Antibody edits against a Stanwilliamsviridae receiver domain protein

The target is the cyclic-phosphate processing Receiver domain-containing protein from Stanwilliamsviridae.

Target sequence (its residues are written without a prefix): MRVWLDDLREAPDGWLWLTSSHAAINWLEWARMMNVHPQVWSFDHDLGGDDTSRIVVLWMCEHNFWPVECKVHSANPVGIEWLRGMIQRYAPEGTLK

Starting antibody Fv (its residues are marked VH or VL, numbered sequentially along each chain): VH: EVQLVESGGGLVQPKGSLKLSCAASGFTFSKSIMNWVRQAPGKGLEWVARIYSKSLSYVTYYADSVKDRFTISRDDSQSMLYLQMNNLKTEDTAMYYCVRVAGPYWGQGTSVTVSS VL: DIQMTQSPASLSASVGETVTITCRASGNIRNLLAWFQQKQGKSPQLLVYNANNLLDGVPSRFSGSGSGTQYSLKINSLQPEDFGSYYCQHGLNPKQTFGGGTKLEIK

Backbone model:
């Protein structure tokens, strides 16, 4: 399963397109219950209004439940630094691409 | 085994208040996202409120029908979920369920009747 | 806010028949849809998550389908234990609205 988290830019063909942190967390709660790890998760930082991907990464840290691979496709340099920094620090070695 | 046991329901008059409780066991409550869901007699399911974990800053959400009247809260040290219900209306009459989002797991419910 | 319209509200069918229940969302819910069964006097039980994934232990005669704004639960070859109420729920945002429900009764 490949997941594209972005409120504006459409997911590539064959990717699951999620548009909010809440949708992402709902999906992840079911995935964790079933022990189904995403193969790839690509994050935008800004998800519209005050919503961001930060809470999604915090959820992953809290449950120690990570995609096999994480990518960041945001145009927000502060957001990129935060997301990549958290993934690099807390996810298994090699998760961040 | 996951267990969720609701309590605190009862008969109350309109504009009254009631506090519901849910005792949780069998899982790490402090890391769990929790909901309240209700079901009026003979009616369908209605989501009421949601609270995130401490690590997610205890963010809360409410259905429009209960916003500003109901308050969801939690006590992670006691593994308790709460619903403070103020300014109750007859349309709040329902069975109230404590729900863990992961699973999901549902309690058996506690009954609230709002009647003059 | 996403509104869920579930149809039919009630349905009478005989054992062995095939039935379909539908949910329409007021906006694209990106397959974040669950189906629940509720038997009288019981808490709801999850059948299908993410539109088309059967929970382990759910009979294969149940199937979920759909995308975008329209989703369906199909029950092939109804069994006596399948009668009860069915609800859809979206997971797109924290306001996880349910459909109005479908009461499935034996004819």
């Amino acid at each position: 399963m490949r997941v594209w988290l972005d409120d504006l830019r459409e997911a590539p063909d064959g990717w699951l397109w999620l548009t909010s942190s809440h949708a992402a967390i709902n999906w992840l709660e079911w995935a964790r219950m079933m022990n189904v790890h995403p193969q790839v998760w690509s994050f935008d930082h800004d998800l519209g209004g005050d919503d961001t991907s930060r809470i999604v990464v915090l959820w992953m840290c809290e449950h120690n439940f990570w995609p096999v691979e994480c990518k960041v496709h945001s145009a927000n340099p502060v957001g990129i630094e935060w997301l990549r920094g958290m993934i690099q620090r807390y996810a298994p070695e090699g998760t961040l691409k | 085994e996951v267990q969720l046991v609701e309590s605190g329901g009862g008969l109350v008059q309109p504009k009254g208040s009631l506090k519901l409780s849910c005792a949780a066991s069998g899982f790490t409550f402090s890391k769990s996202i929790m909901n309240w869901v209700r079901q009026a007699p003979g009616k369908g399911l209605e989501w009421v409120a949601r609270i995130y974990s401490k690590s997610l800053s205890y963010v809360t959400y409410y259905a429009d029908s209960v916003k500003d009247r109901f308050t969801i809260s939690r006590d992670d040290s006691q593994s308790m979920l709460y619903l403070q219900m103020n300014n109750l209306k007859t349309e709040d009459t329902a069975m109230y369920y404590c729900v863990r989002v992961a699973g999901p797991y549902w309690g058996q419910g506690t009954s609230v009747t709002v009647s003059s | 806010d996403i509104q869920m319209t579930q149809s039919p509200a009630s349905l009478s069918a005989s054992v062995g028949e095939t039935v379909t229940i539908t949910c329409r969302a007021s906006g694209n819910i990106r397959n974040l849809l669950a189906w629940f069964q509720q038997k009288q006097g019981k808490s709801p039980q999850l059948l299908v998550y993410n539109a088309n994934n059967l929970l382990d232990g759910v009979p294969s005669r149940f199937s979920g389908s759909g995308s975008g704004t329209q989703y369906s639960l199909k029950i092939n070859s109804l069994q006596p234990e399948d009668f009860g109420s069915y609800y859809c729920q979206h997971g797109l945002n924290p306001k996880q609205t349910f459909g109005g429900g479908t009461k499935l009764e034996i004819k």

Every structure and effect described here is predicted, and none rests on a binding measurement.

1. The first trial makes VL L55→V and VL P94→A. The leucine, in CDR-L2, rests on M34, and the proline, in CDR-L3, on H22. Does the variant gain or lose predicted affinity against the parent sequence, meaning the best design so far?

Result: It gains a great deal, and both edits are carried forward. The smaller side chains keep the same partners, and the VL N93 backbone gains a hydrogen bond to N26. Removing proline may let CDR-L3 settle against the target's helix, though either edit could be responsible.

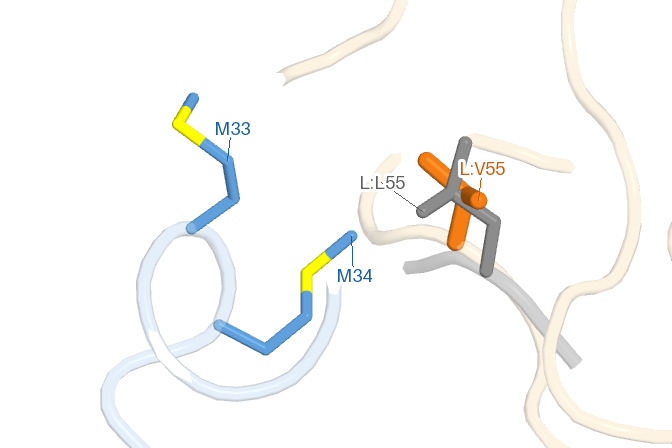
VL L55→V beside M33 and M34, with the old side chain gray, the new one orange and target residues blue. Here and below, any dashes link polar atoms that lie close in one sampled model; the text counts only contacts that most of the models share.

2. VL R30, in CDR-L1, lies against W17 and T19, and VL N93 bonds to N26 through its backbone. True or false: with VL R30→Y and VL N93→G, the modelled binder no longer binds as well as the parent sequence.

Result: True, it is predicted to bind less well. The tyrosine keeps only W17. The glycine retains the backbone bond, but neighbouring VL L92 loses its own to S20. Poorer coverage of the target or a looser CDR-L3 could account for the drop.

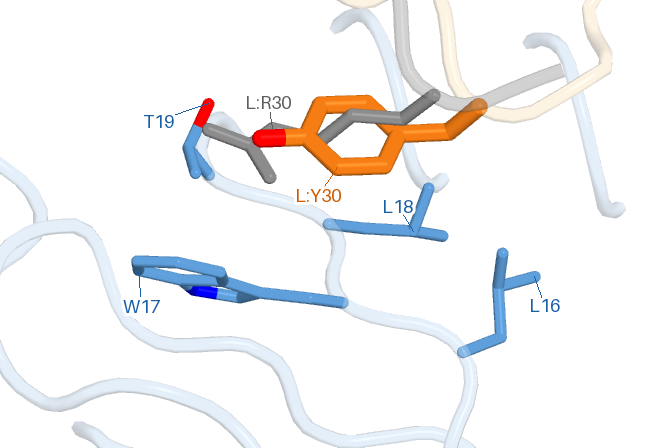
VL R30→Y with target residues L16, W17, L18 and T19.

3. VH L56, in CDR-H2, nestles among I55, L58 and W59, while VH V101, in CDR-H3, meets E29. How is the computed favourability of binding affected by VH L56→E with VH V101→Y?

Result: It goes down sharply. The complex cannot be modelled reliably, so no new contacts can be read. A carboxylate would be costly to bury in that hydrophobic patch, and tyrosine may be too large beside E29, but both explanations are conjecture.

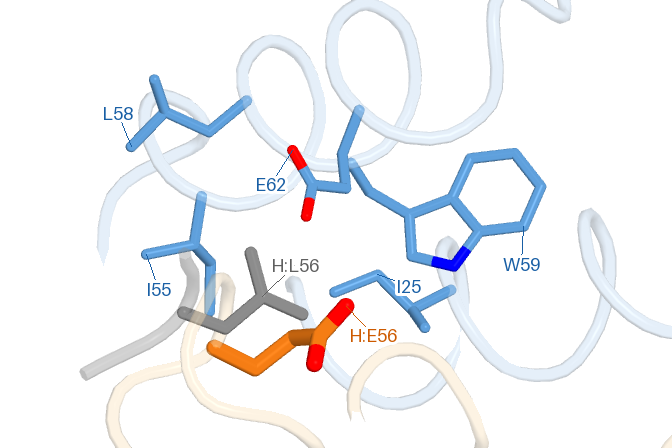
VH L56→E with target residues I25, I55, L58, W59 and E62.

4. This trial pairs VH L56→F, at the I55, L58 and W59 patch, with VL G91→S, where the CDR-L3 backbone bonds to N26. Is the pair predicted to be affinity-enhancing, affinity-reducing or affinity-neutral?

Result: Affinity-reducing, and strongly so. The serine keeps the bond and adds packing on N26. The phenylalanine reaches I25, I55 and W59 but misses L58, while VH S53 loses its hydrogen bond to E62 and VH S55 its packing there. The ring may displace CDR-H2, which would mean hydrophobicity alone is not enough.

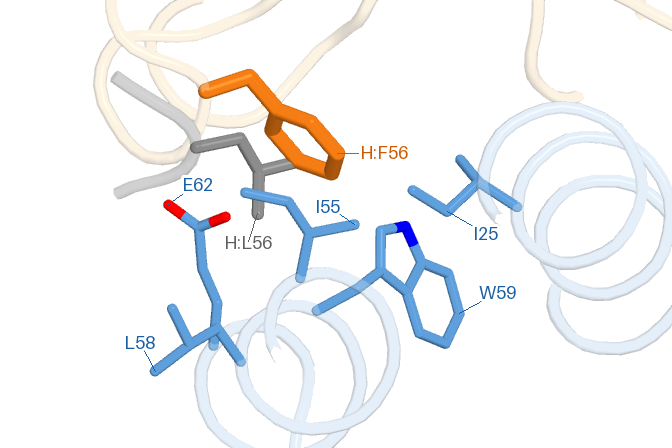
VH L56→F with target residues I25, I55, L58, W59 and E62.

5. VH V101 leans on E29, and VL G91 offers N26 only its backbone. Is predicted binding better after VH V101→A and VL G91→A, or not?

Result: Better, yes, and both edits join the parent sequence. VH A101 still meets E29. VL A91 keeps the backbone bond and now packs against N26 and W30, and VH A102 also reaches W30, although VL L92 gives up its bond to S20. The added methyl plausibly fills a gap while the trimmed valine makes room, but their shares cannot be separated.

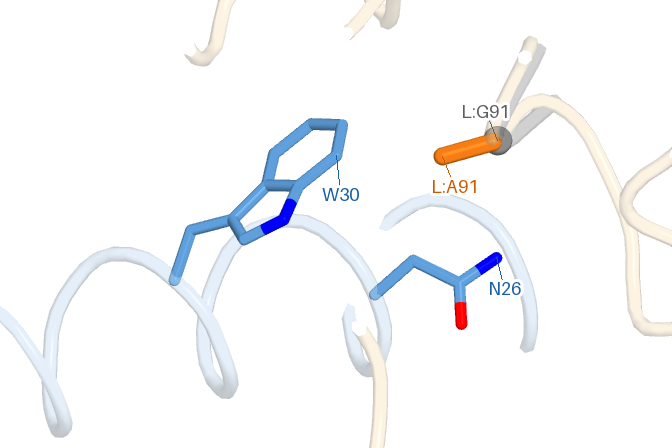
VL G91→A with target residues N26 and W30.

6. VH S53, in CDR-H2, hydrogen-bonds to E62, and VL R30 covers W17 and T19. Do VH S53→Y and VL R30→V gain or lose predicted affinity?

Result: They lose a great deal. The tyrosine lies against E62 and H63, bonding to H63 instead, and the valine touches only L18. VH K31 trades a hydrogen bond to the E62 backbone for a salt bridge, while VL L32 leaves L18 and VL A91 leaves W30. The new polar contacts apparently do not repay the disturbed fit.

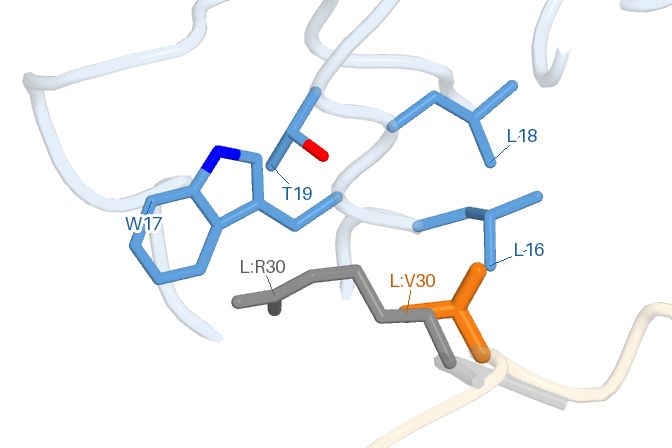
VL R30→V with target residues L16, W17, L18 and T19.

7. VH A102 packs on W30 and bonds to it through its backbone, while VL A94 by now only grazes H22. True or false: with VH A102→G and VL A94→P, the binder is no longer expected to match the parent sequence.

Result: True, its predicted binding is weaker. The restored proline packs on H22, but the glycine merely brushes E29, W30 and M33. The VL N93 bond to N26 also vanishes, mirroring trial 1 and suggesting that proline disfavours it. The missing methyl on W30 may cost something too.

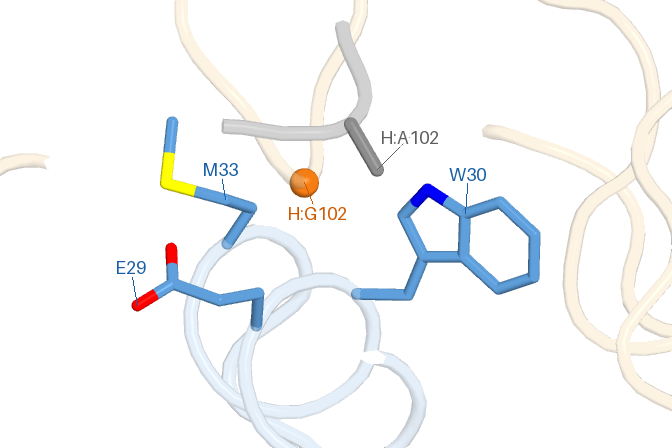
VH A102→G with target residues E29, W30 and M33.

8. VH R50, in CDR-H2, hydrogen-bonds to N26, and VH L56 occupies the I55, L58 and W59 patch. What happens to the computed favourability of binding with VH R50→G and VH L56→N?

Result: It falls steeply. The glycine makes no lasting contact, and the asparagine hardly reaches I55. VH S53 and VH S55 again lose contacts with E62. Removing a polar anchor and a hydrophobic one together probably loosens the whole loop.

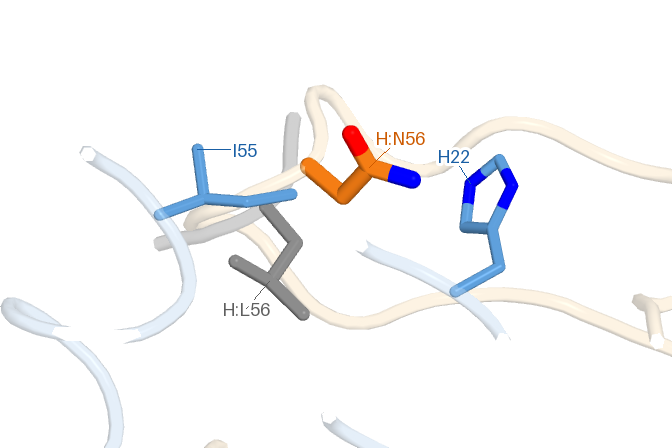
VH L56→N with target residues H22 and I55, the old binder superimposed on the new pose.

9. VH R50 bonds to N26, and VL L32, in CDR-L1, sits among L18, A23 and W27. Categorise VH R50→K with VL L32→S by its predicted effect on affinity.

Result: Affinity-reducing. The lysine keeps the charge but scarcely meets N26, so arginine's reach and hydrogen-bonding geometry may be what counts. The serine only skims L18, A23 and W30, and is probably too small and polar to replace leucine. Either loss could explain the outcome.

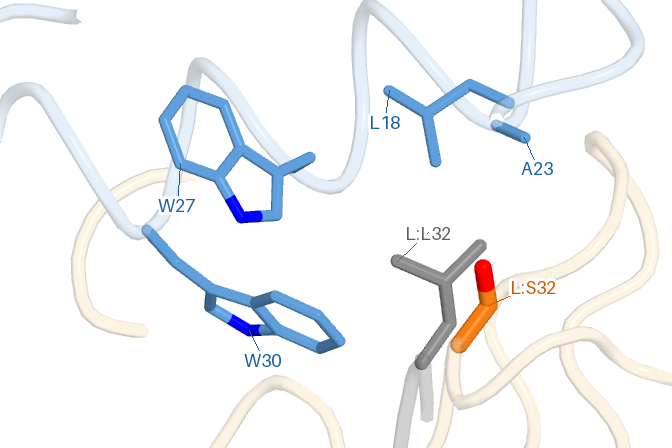
VL L32→S with target residues L18, A23, W27 and W30.

10. VL R30 rests on W17 and T19, whereas VL L33 has only a glancing contact with W30. Is modelled binding better after VL R30→Y and VL L33→K, or not?

Result: No, it is worse. This time the tyrosine keeps both partners, the lysine stays marginal, and VL L92 regains its bond to S20, so the contacts do not explain the decline. VL position 33 usually points into the antibody's core, where a charge could unsettle CDR-L1. The tyrosine, shared with trial 2, is also a suspect.

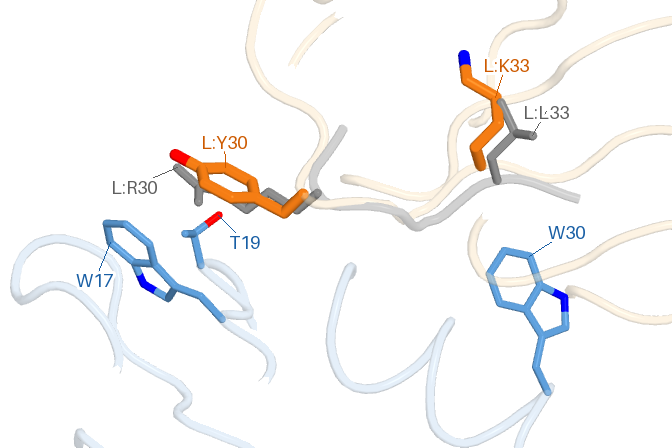
VL R30→Y and VL L33→K with target residues W17, T19 and W30.

11. VL N50, in CDR-L2, lies against W30, and VL Q96, in CDR-L3, just brushes N26. Do VL N50→W and VL Q96→S gain or lose predicted affinity?

Result: Neither; affinity is roughly conserved, and the parent sequence stays. The tryptophan spreads over W27, W30, A31 and V36 and bonds to the W27 backbone, while the serine remains peripheral. There is evidently room for a large ring, but the wider contact brings no net benefit in this pair.

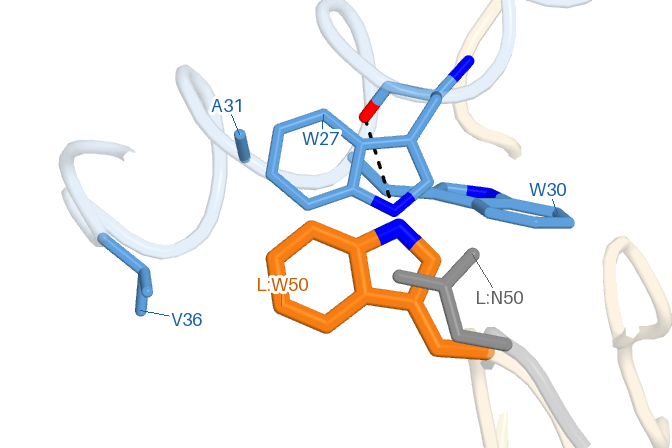
VL N50→W with target residues W27, W30, A31 and V36.

12. VH G103, in CDR-H3, barely reaches M33, and VL N93 makes its backbone bond to N26. True or false: with VH G103→F and VL N93→T, predicted binding falls short of the parent sequence's.

Result: False; it is predicted to bind better, and both edits are kept. The threonine preserves the bond. The phenylalanine has no stable contact with the target, yet framework residues VL L46 and VL Y49 now pack on M33. Any benefit from the ring is therefore probably indirect, perhaps through the seating of VH against VL, and the threonine may contribute.

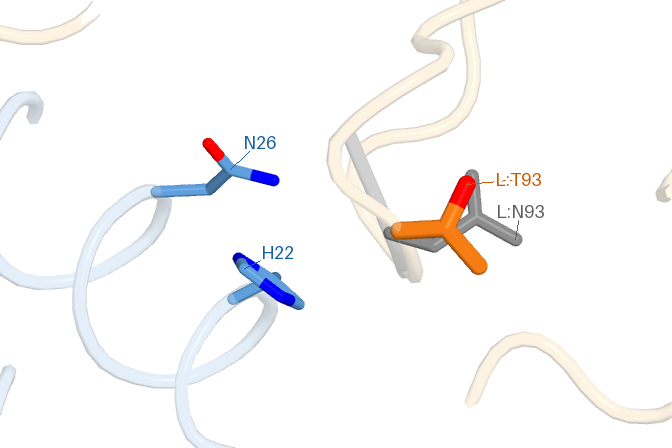
VL N93→T with target residues H22 and N26.

13. VH S30, in CDR-H1, grazes E62, and VL D56, in CDR-L2, now rests on M34. How do VH S30→H and VL D56→Y affect the computed favourability of binding?

Result: It is essentially unaffected, and neither edit is kept. The histidine is as marginal as the serine was, and the tyrosine only brushes M34. Both positions seem to lie at the rim, where larger side chains find little to grip.

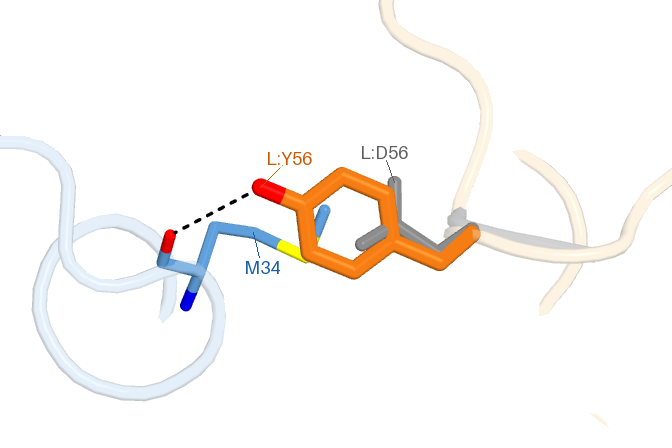
VL D56→Y with target residue M34.

14. VL L92 skims S20, H22, A23 and N26, while VL Q96 now packs against N26. Into which category of predicted effect do VL L92→K and VL Q96→R fall?

Result: Affinity-neutral, so the parent sequence stands. The lysine lies loosely near T19, S20 and A23. The arginine adds a hydrogen bond to N26, but VL R30 slips off T19. With N26 already well supplied with partners, another bond may be worth little.

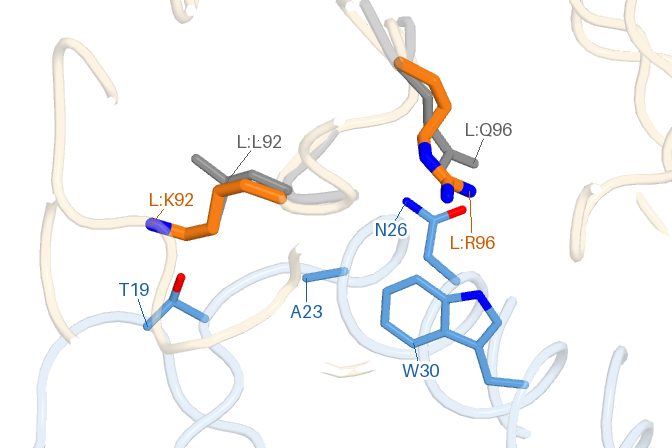
VL L92→K and VL Q96→R with target residues T19, A23, N26 and W30.

15. VH Y52, in CDR-H2, both packs on H22 and hydrogen-bonds to it, and VL T93 holds the backbone bond to N26. Is predicted binding better after VH Y52→T and VL T93→S, or not?

Result: Not better; it is about unchanged, and the edits are dropped. The serine keeps the backbone bond, as every residue tried there does. The threonine loses hold of the target, and framework VH Y61 also loses its bond to H22. These bonds may contribute little, perhaps because water can replace them.

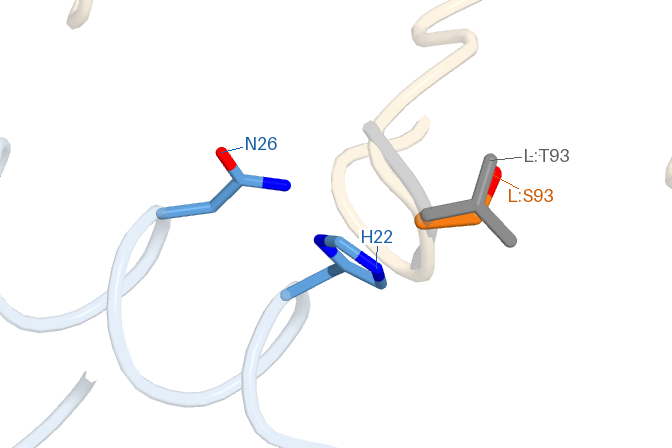
VL T93→S with target residues H22 and N26.

16. Framework residue VL Y49 covers W30, M33 and M34, and VL N50 touches W30. Do VL Y49→V and VL N50→F gain or lose predicted affinity?

Result: Neither; affinity is about conserved, and the parent sequence is retained. The valine keeps the tyrosine's partners, and the phenylalanine spans W27, W30 and A31. As in trial 11, this hydrophobic surface seems to accept different shapes without rewarding them.

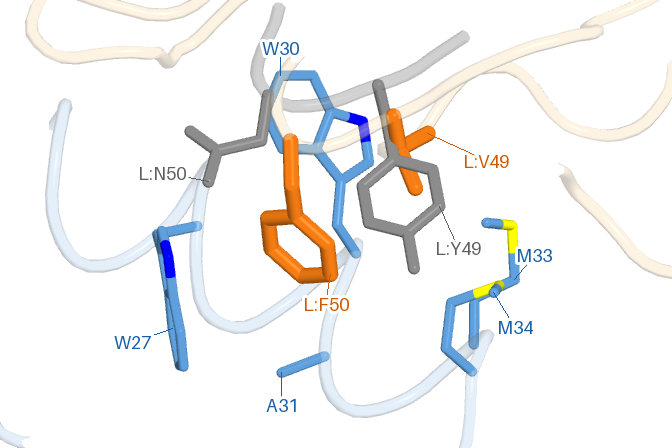
VL Y49→V and VL N50→F with target residues W27, W30, A31, M33 and M34.

The best design overall comes from trial 12. It carries VH V101→A and G103→F with VL L55→V, G91→A, N93→T and P94→A. Its interface is modelled with confidence, and it is predicted to bind far better than the starting antibody.

Final sequence: VH: EVQLVESGGGLVQPKGSLKLSCAASGFTFSKSIMNWVRQAPGKGLEWVARIYSKSLSYVTYYADSVKDRFTISRDDSQSMLYLQMNNLKTEDTAMYYCVRAAFPYWGQGTSVTVSS VL: DIQMTQSPASLSASVGETVTITCRASGNIRNLLAWFQQKQGKSPQLLVYNANNLVDGVPSRFSGSGSGTQYSLKINSLQPEDFGSYYCQHALTAKQTFGGGTKLEIK

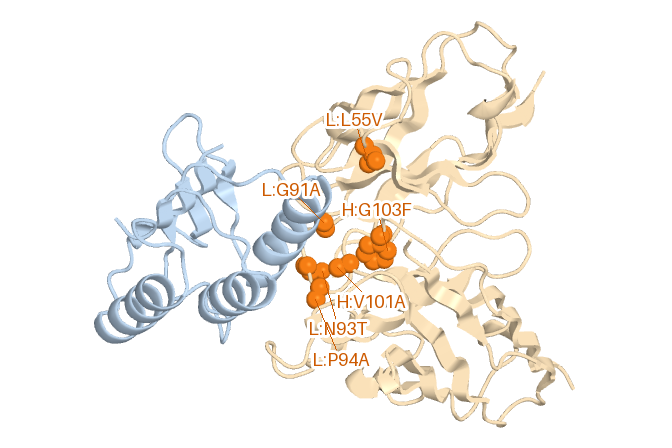
The whole final complex, with the target pale blue, the binder pale orange and side chains that differ from the start as orange spheres.

Because every trial pairs two edits, the preferences at single positions are inferences. On the target's central helix, the predictions favor hydrogen bonds to N26 from VH R50 and the backbones of VL 91 and 93, with small alanines at VL 91, VL 94, VH 101 and VH 102 allowing a close fit along H22, N26, E29 and W30. On the neighbouring helix, they favor leucine at VH 56 for I55, L58 and W59, and serines at VH 53 and 55 for E62. In CDR-L1, they favor leucine at VL 32 against L18, A23 and W27, and arginine at VL 30 over W17 and T19. Hydrophobic cover of M33 and M34 by the VL framework accompanies the best design, along with valine at VL 55 and phenylalanine at VH 103.

The predictions argue against charged, polar or aromatic replacements for VH L56, replacing either of those arginines, shrinking VL L32 or VH A102, a large ring at VH 53 or 101, lysine at VL 33, and proline at VL 94. Aromatic rings at VL 50 and a further hydrogen bond to N26 are tolerated, but bring no predicted gain in the pairs tried.